Student: My target is a VOC domain-containing protein from Actinomycetes, possibly just one domain of it: MTPLNLIVLYVADIDSSRNFYAALGLPFTQEKHGAGPIHYSTELPGGAVLELYPRGGSASSRARLGFTVTDLPAAIAALQEVTPGALLRAPADLAYGHVAVVKDPDGNKIELVAA

The starting binder is a nanobody, numbered sequentially rather than by an antibody scheme: QVQLAESGGGLVQPGGSLRLSCSASGGDLDILQMGWYRQAPGKQRELVASISMRAIPSTNYADSVKGRFTISRDNVEKRVYLEMNNLKPEDTAVYYCNAHDDYGEYWGQGTQVTVSS

How does it sit?

Tutor: The structures and the effects of every replacement are computed predictions, not measurements. The binder's Leu32 and Gln33 in CDR1 and His100 in CDR3 gather around target Leu94, while Ser52, Arg54 and Ser58 in CDR2 meet target Tyr96. Binder Asp28 forms a salt bridge with target Lys109, Asp102 with target Arg64 and Lys109, and Arg54 with target Glu111. This design is our initial template, the best so far, from which each candidate is made and against which it is judged.

Student: Can I order leucine 32 to alanine, glutamine 33 to arginine and tyrosine 103 to asparagine without worrying about losing binding?

Tutor: No, predicted binding drops sharply, and the candidate has no reliable placement. Leu32 and Gln33 rest against target Leu94 in the template, and Tyr103 against target Leu88. Smaller side chains at 32 and 103 may strip away hydrophobic contact, but the replacements can't be judged separately.

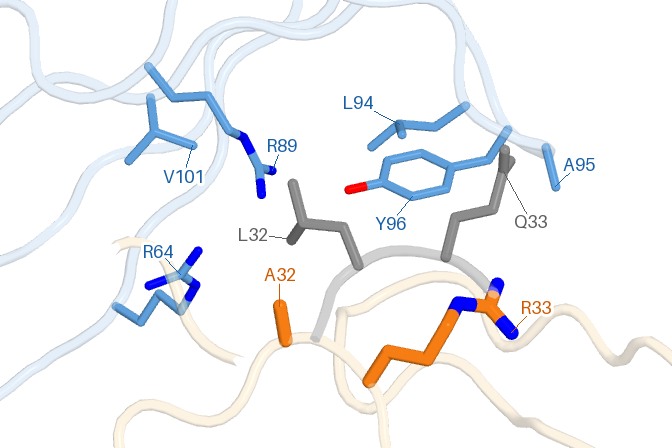
Leucine 32 to alanine and glutamine 33 to arginine near target Leu94 and Ala95, with old side chains gray, new ones orange and target residues blue. Each close-up shows one of several predicted models, with close polar atoms joined by dashes; the text follows the consensus of the predictions, so the two can differ.

Student: Do alanine 55 to glycine, serine 58 to valine and tyrosine 103 to glutamate weaken binding?

Tutor: No, they are predicted to strengthen it, and this becomes the template. Valine keeps serine's contacts with target Ala95 and Tyr96, and plausibly suits those nonpolar surfaces better. Glu103 stays against target Leu88 but loses tyrosine's hydrogen bond to target Lys109, while position 55 makes no lasting contact either way. Elsewhere, binder Gly104 gains a backbone hydrogen bond to target Arg89, and binder Arg54 lets go of target Tyr96 and Glu111.

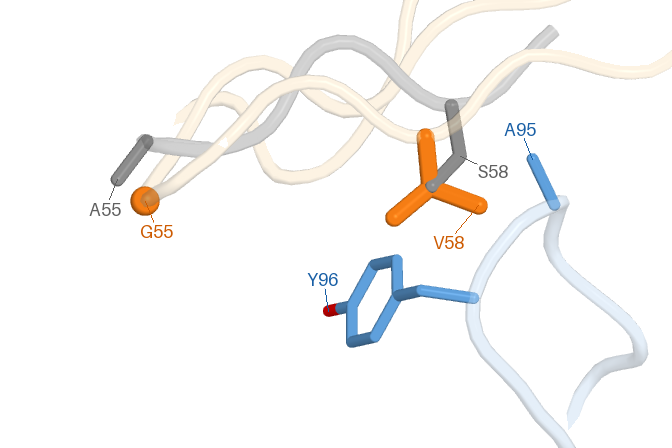
Serine 58 to valine and alanine 55 to glycine, with target Ala95 and Tyr96.

Student: How do leucine 32 to phenylalanine and serine 50 to tyrosine affect binding?

Tutor: Negatively, and heavily so in the prediction, which finds no convincing fit. Aromatic rings may be too bulky where Leu32 meets target Leu94 and Ser50 grazes target Ala95.

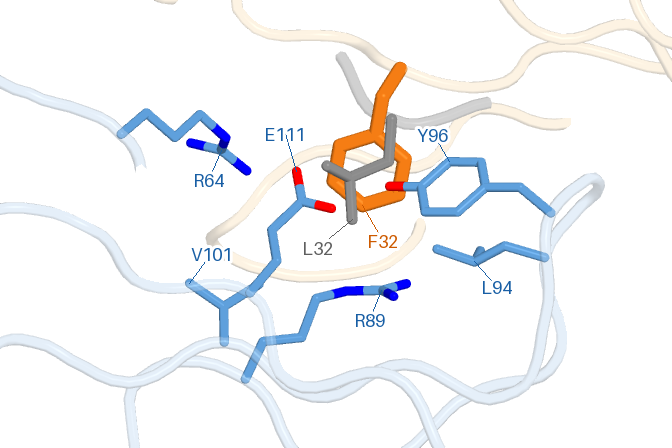
Leucine 32 to phenylalanine near target Leu94, Tyr96 and Val101.

Student: Can I safely order leucine 32 to aspartate with glycine 104 to histidine?

Tutor: No, binding is expected to fall steeply. Asp32 gives up target Leu94 and sits near target Glu111, where like charges probably repel. His104 loses glycine's backbone bond to target Arg89, and binder Asp28 loses its salt bridge to target Lys109.

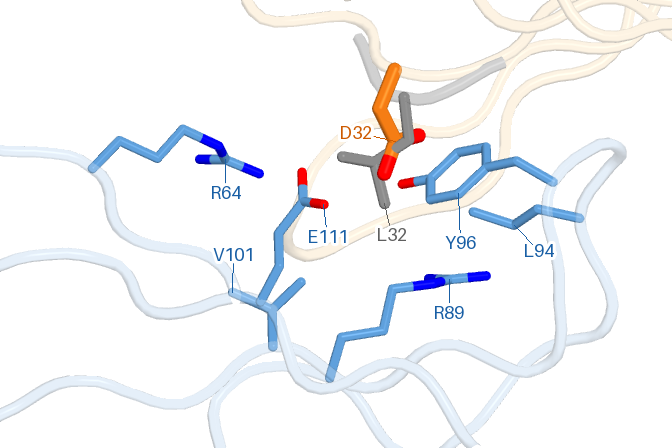
Leucine 32 to aspartate near target Leu94 and Glu111.

Student: Do methionine 53 to phenylalanine and aspartate 101 to serine weaken binding?

Tutor: No, modelled binding improves, so both enter the template. Position 53 has no stable target contact before or after, and Ser101 keeps aspartate's backbone hydrogen bond to target Arg89. Binder His100 stops pressing against that arginine. The contacts don't explain the gain.

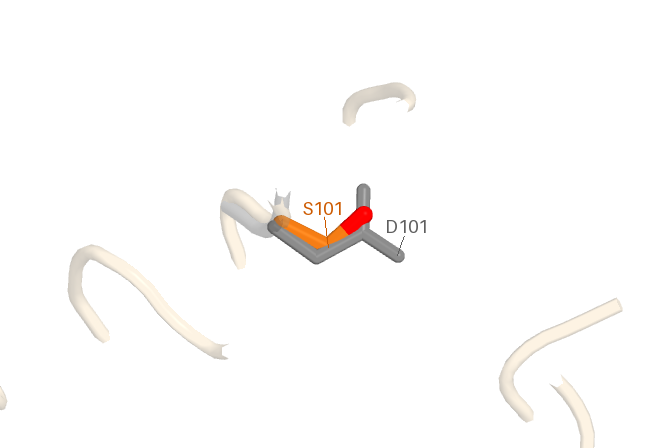
Aspartate 101 to serine, with no target residue near enough to draw.

Student: What's the effect of aspartate 30 to glutamine, leucine 32 to methionine and arginine 54 to aspartate?

Tutor: Strongly negative in the prediction, with no dependable binding position. In the template, Asp30 pairs with target Lys109, and Leu32 touches target Leu94 and Val101. Swapping Arg54 for an acid beside target Arg64 looks attractive, but any benefit may be outweighed by losing Asp30's charge or leucine's branched shape.

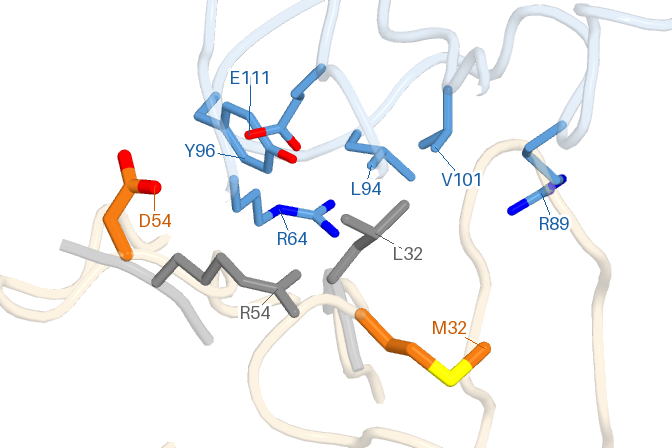
Leucine 32 to methionine and arginine 54 to aspartate, overlaid on the template's pose near target Arg64, Leu94 and Glu111.

Student: Can I order arginine 54 to threonine, threonine 59 to valine and aspartate 102 to glutamate without losing binding?

Tutor: No, a large loss is predicted. Yet Glu102 keeps aspartate's salt bridges to target Arg64 and Lys109, and Thr54 trades contact with that arginine for a hydrogen bond to target Tyr96. Val59 loses a faint touch on target Ala95, and binder Glu103 leaves target Leu88. Glutamate's extra length might displace CDR3, but the contacts hardly account for such a drop.

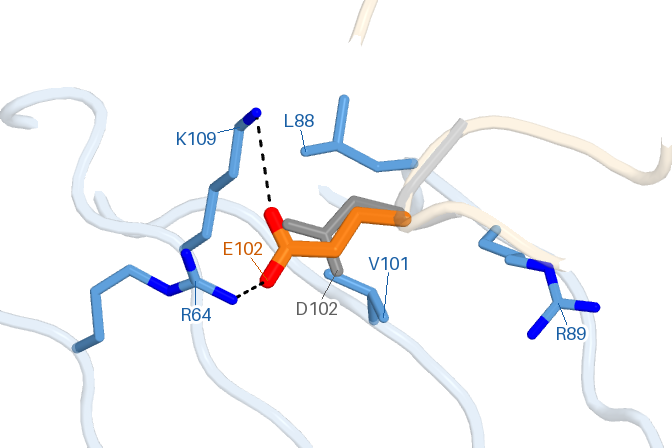
Aspartate 102 to glutamate among target Arg64, Val101 and Lys109.

Student: Do serine 52 to alanine, serine 101 to glutamine and aspartate 102 to methionine weaken binding?

Tutor: Yes, greatly, according to the prediction. Ala52 still meets target Tyr96, and Gln101 retains the backbone bond to target Arg89. Met102 lies against target Arg64, Val101 and Lys109 but cannot form aspartate's salt bridges, which seems the likeliest cost. Binder Asp30 also switches from target Lys109 to Arg64.

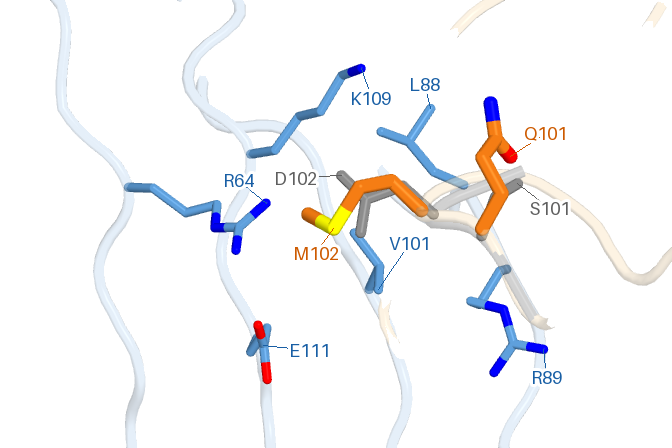
Aspartate 102 to methionine and serine 101 to glutamine near target Arg64, Arg89 and Lys109.

Student: What's the effect of aspartate 28 to glutamate, aspartate 102 to tyrosine and glutamate 105 to tryptophan?

Tutor: Negative, by a wide computed margin. Glu28 preserves the salt bridge to target Lys109, and Trp105 turns a glancing contact with target Arg89 into fuller contact with it and Ala92. Tyr102, however, lies against target Arg64 and Lys109 without balancing their charge. The added aromatic surface apparently doesn't compensate.

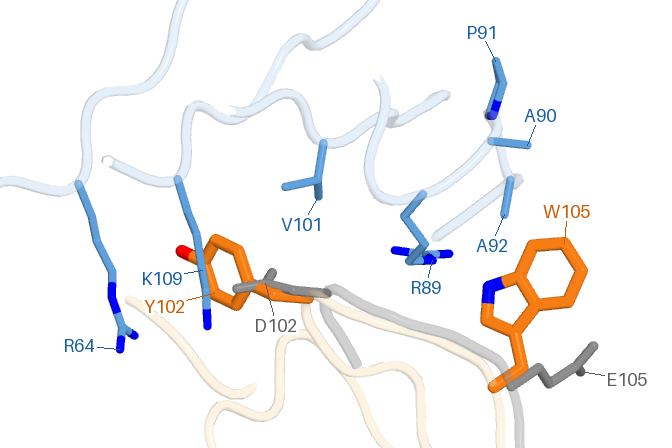
Aspartate 102 to tyrosine and glutamate 105 to tryptophan near target Arg64, Arg89, Ala92 and Lys109.

Student: Can I order serine 50 to arginine and isoleucine 56 to lysine without worrying about binding?

Tutor: Yes, predicted binding improves, and this is the new template. Where serine only brushes target Ala95, Arg50 lies along target Leu94 and Ala95 and hydrogen-bonds to the backbone of target Asp93. Binder Asn60, in the framework, also reaches target Ala95. Position 56 makes no persistent contact either way, so arginine's reach is the likelier explanation, though it isn't tested alone.

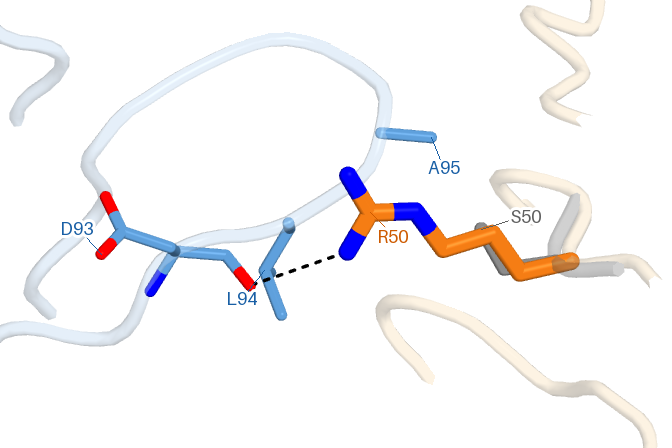
Serine 50 to arginine beside target Asp93, Leu94 and Ala95.

Student: Do leucine 32 to valine, arginine 50 to valine and histidine 100 to isoleucine weaken binding?

Tutor: Yes, the predicted loss is large. The shorter Val32 only skims target Leu94, and Val50 keeps target Ala95 but loses Leu94 and the backbone bond to Asp93. Ile100 touches target Arg89 and Leu94 without histidine's hydrogen bond to the arginine. Hydrophobic character alone seems a poor substitute for reach and hydrogen bonding.

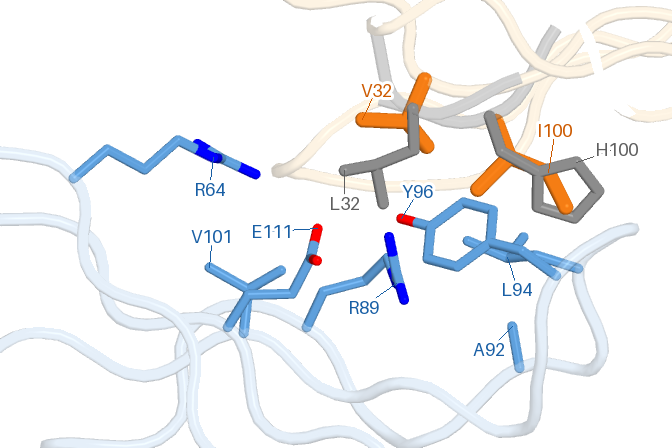
Histidine 100 to isoleucine and leucine 32 to valine around target Arg89 and Leu94.

Student: What's the effect of leucine 32 to phenylalanine with serine 101 to glycine?

Tutor: Very negative in the prediction, which can't place the candidate with confidence. Glycine could still make serine's backbone bond to target Arg89, though it may loosen the loop. Phenylalanine again fares badly with a different partner, suggesting a poor fit against target Leu94.

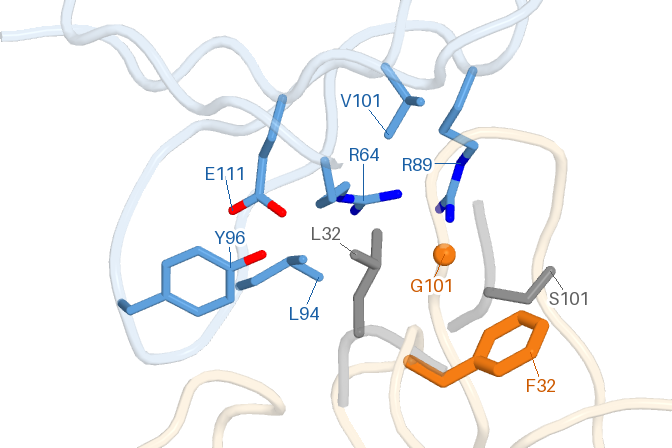
Leucine 32 to phenylalanine and serine 101 to glycine, overlaid on the template's pose near target Arg89 and Leu94.

Student: Can I safely order aspartate 30 to isoleucine and leucine 32 to proline?

Tutor: No, expected binding is much weaker. Ile30 exchanges the salt bridge to target Lys109 for contact with target Arg64, and Pro32 meets target Tyr96 instead of Leu94. Binder Glu103 also leaves target Leu88. Proline's rigid backbone may be reshaping CDR1.

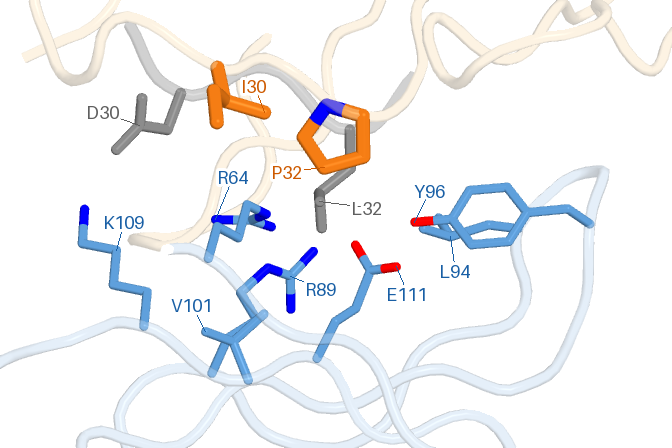
Leucine 32 to proline and aspartate 30 to isoleucine near target Arg64, Leu94, Tyr96 and Lys109.

Student: Do leucine 32 to tyrosine and serine 101 to phenylalanine weaken binding?

Tutor: Yes, severely in the prediction, and no trustworthy arrangement emerges. Large rings might crowd leucine's place beside target Leu94 or disturb the backbone bond from position 101 to target Arg89.

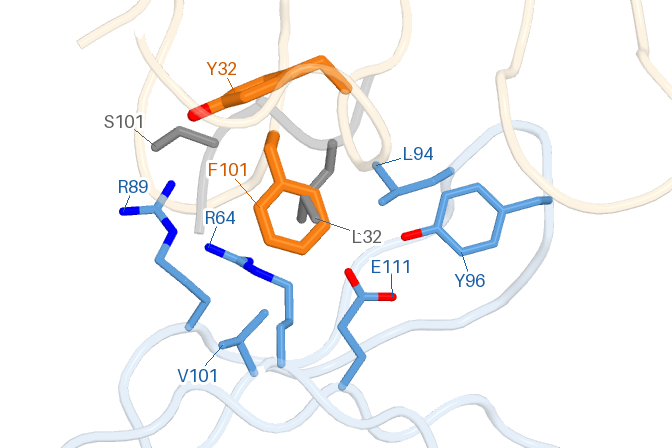
Leucine 32 to tyrosine and serine 101 to phenylalanine near target Arg89, Leu94 and Val101.

Student: How do serine 52 to arginine and aspartate 102 to tyrosine affect binding?

Tutor: Negatively, with a large computed drop. Arg52 maintains serine's contact with target Tyr96. Tyr102 stays against target Val101 and Lys109 but forfeits the salt bridges to Arg64 and Lys109. Binder Asp30 pairs with target Arg64 instead, seemingly without making up the loss.

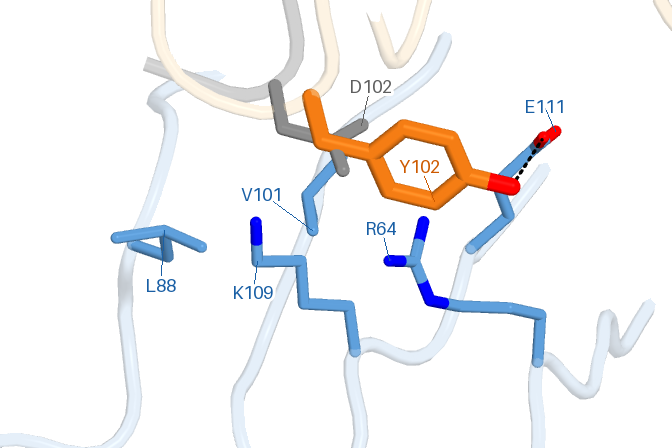
Aspartate 102 to tyrosine near target Arg64, Val101 and Lys109.

Student: Can I order leucine 32 to glutamate, glutamine 33 to tyrosine and arginine 50 to leucine without losing binding?

Tutor: No, predicted binding falls far, and the placement becomes uncertain. All the original residues touch target Leu94, and Gln33 and Arg50 hydrogen-bond to the target backbone at Ala95 and Asp93, respectively. These replacements probably dismantle that grip.

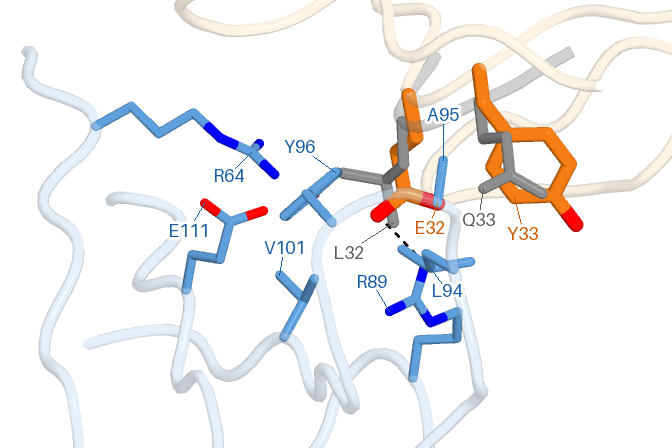
Leucine 32 to glutamate and glutamine 33 to tyrosine near target Leu94, Ala95 and Glu111.

Student: Do aspartate 30 to tyrosine and aspartate 102 to threonine weaken binding?

Tutor: Yes, the prediction is clearly lower, though less drastically than for other candidates changing position 102. Tyr30 leans on target Arg64 instead of pairing with target Lys109. Thr102 loses its salt bridges but keeps contact with target Val101 and hydrogen-bonds to target Lys109. Being compact and polar may let it stand in partly for aspartate.

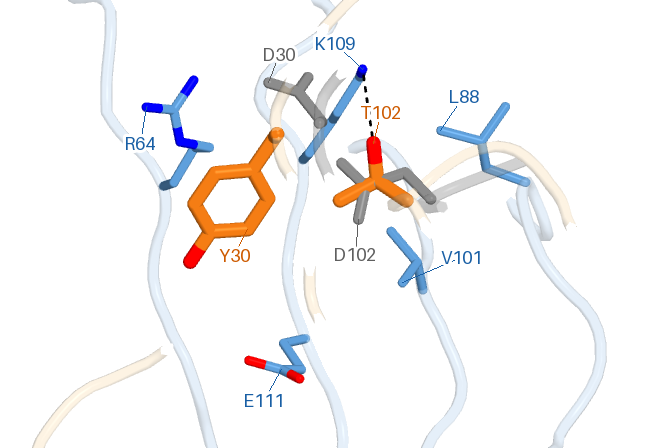
Aspartate 102 to threonine and aspartate 30 to tyrosine near target Arg64, Val101 and Lys109.

Student: Which design comes out best overall?

Tutor: The template carrying Arg50, Phe53, Gly55, Lys56, Val58, Ser101 and Glu103 has a confidently modelled interface and is predicted to bind far better than the start: QVQLAESGGGLVQPGGSLRLSCSASGGDLDILQMGWYRQAPGKQRELVARISFRGKPVTNYADSVKGRFTISRDNVEKRVYLEMNNLKPEDTAVYYCNAHSDEGEYWGQGTQVTVSS

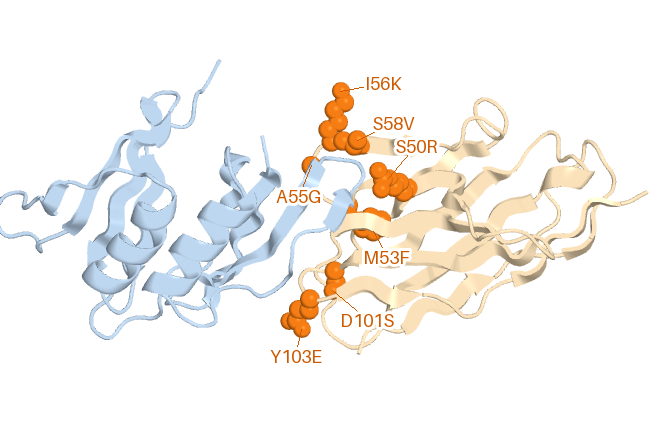
The final complex, with the target pale blue, the binder pale orange and side chains that differ from the start as orange spheres.

Student: So what does this target want from a binder?

Tutor: The predictions favor a close fit around target Leu94, supplied by binder Leu32, Gln33, Arg50 and His100. The polar ones add hydrogen bonds, Gln33 and Arg50 to the target backbone and His100 to target Arg89, which also engages the binder backbone at 101 and 104. Against target Ala95 and Tyr96, they favor a compact nonpolar residue such as Val58.

They also favor acids facing the target's basic patch. Binder Asp28, Asp30, Asp102 and Glu103 all pair with target Lys109 in the final design, and Asp102 reaches target Arg64 too. At 102, size may matter alongside charge, since even the glutamate candidate fares badly.

Above all, the predictions argue against replacing Leu32, whether with something smaller, aromatic, flexible or charged, and against giving up Asp102 or Asp30. Replacements always come in groups here, so these preferences are inferred from recurring patterns.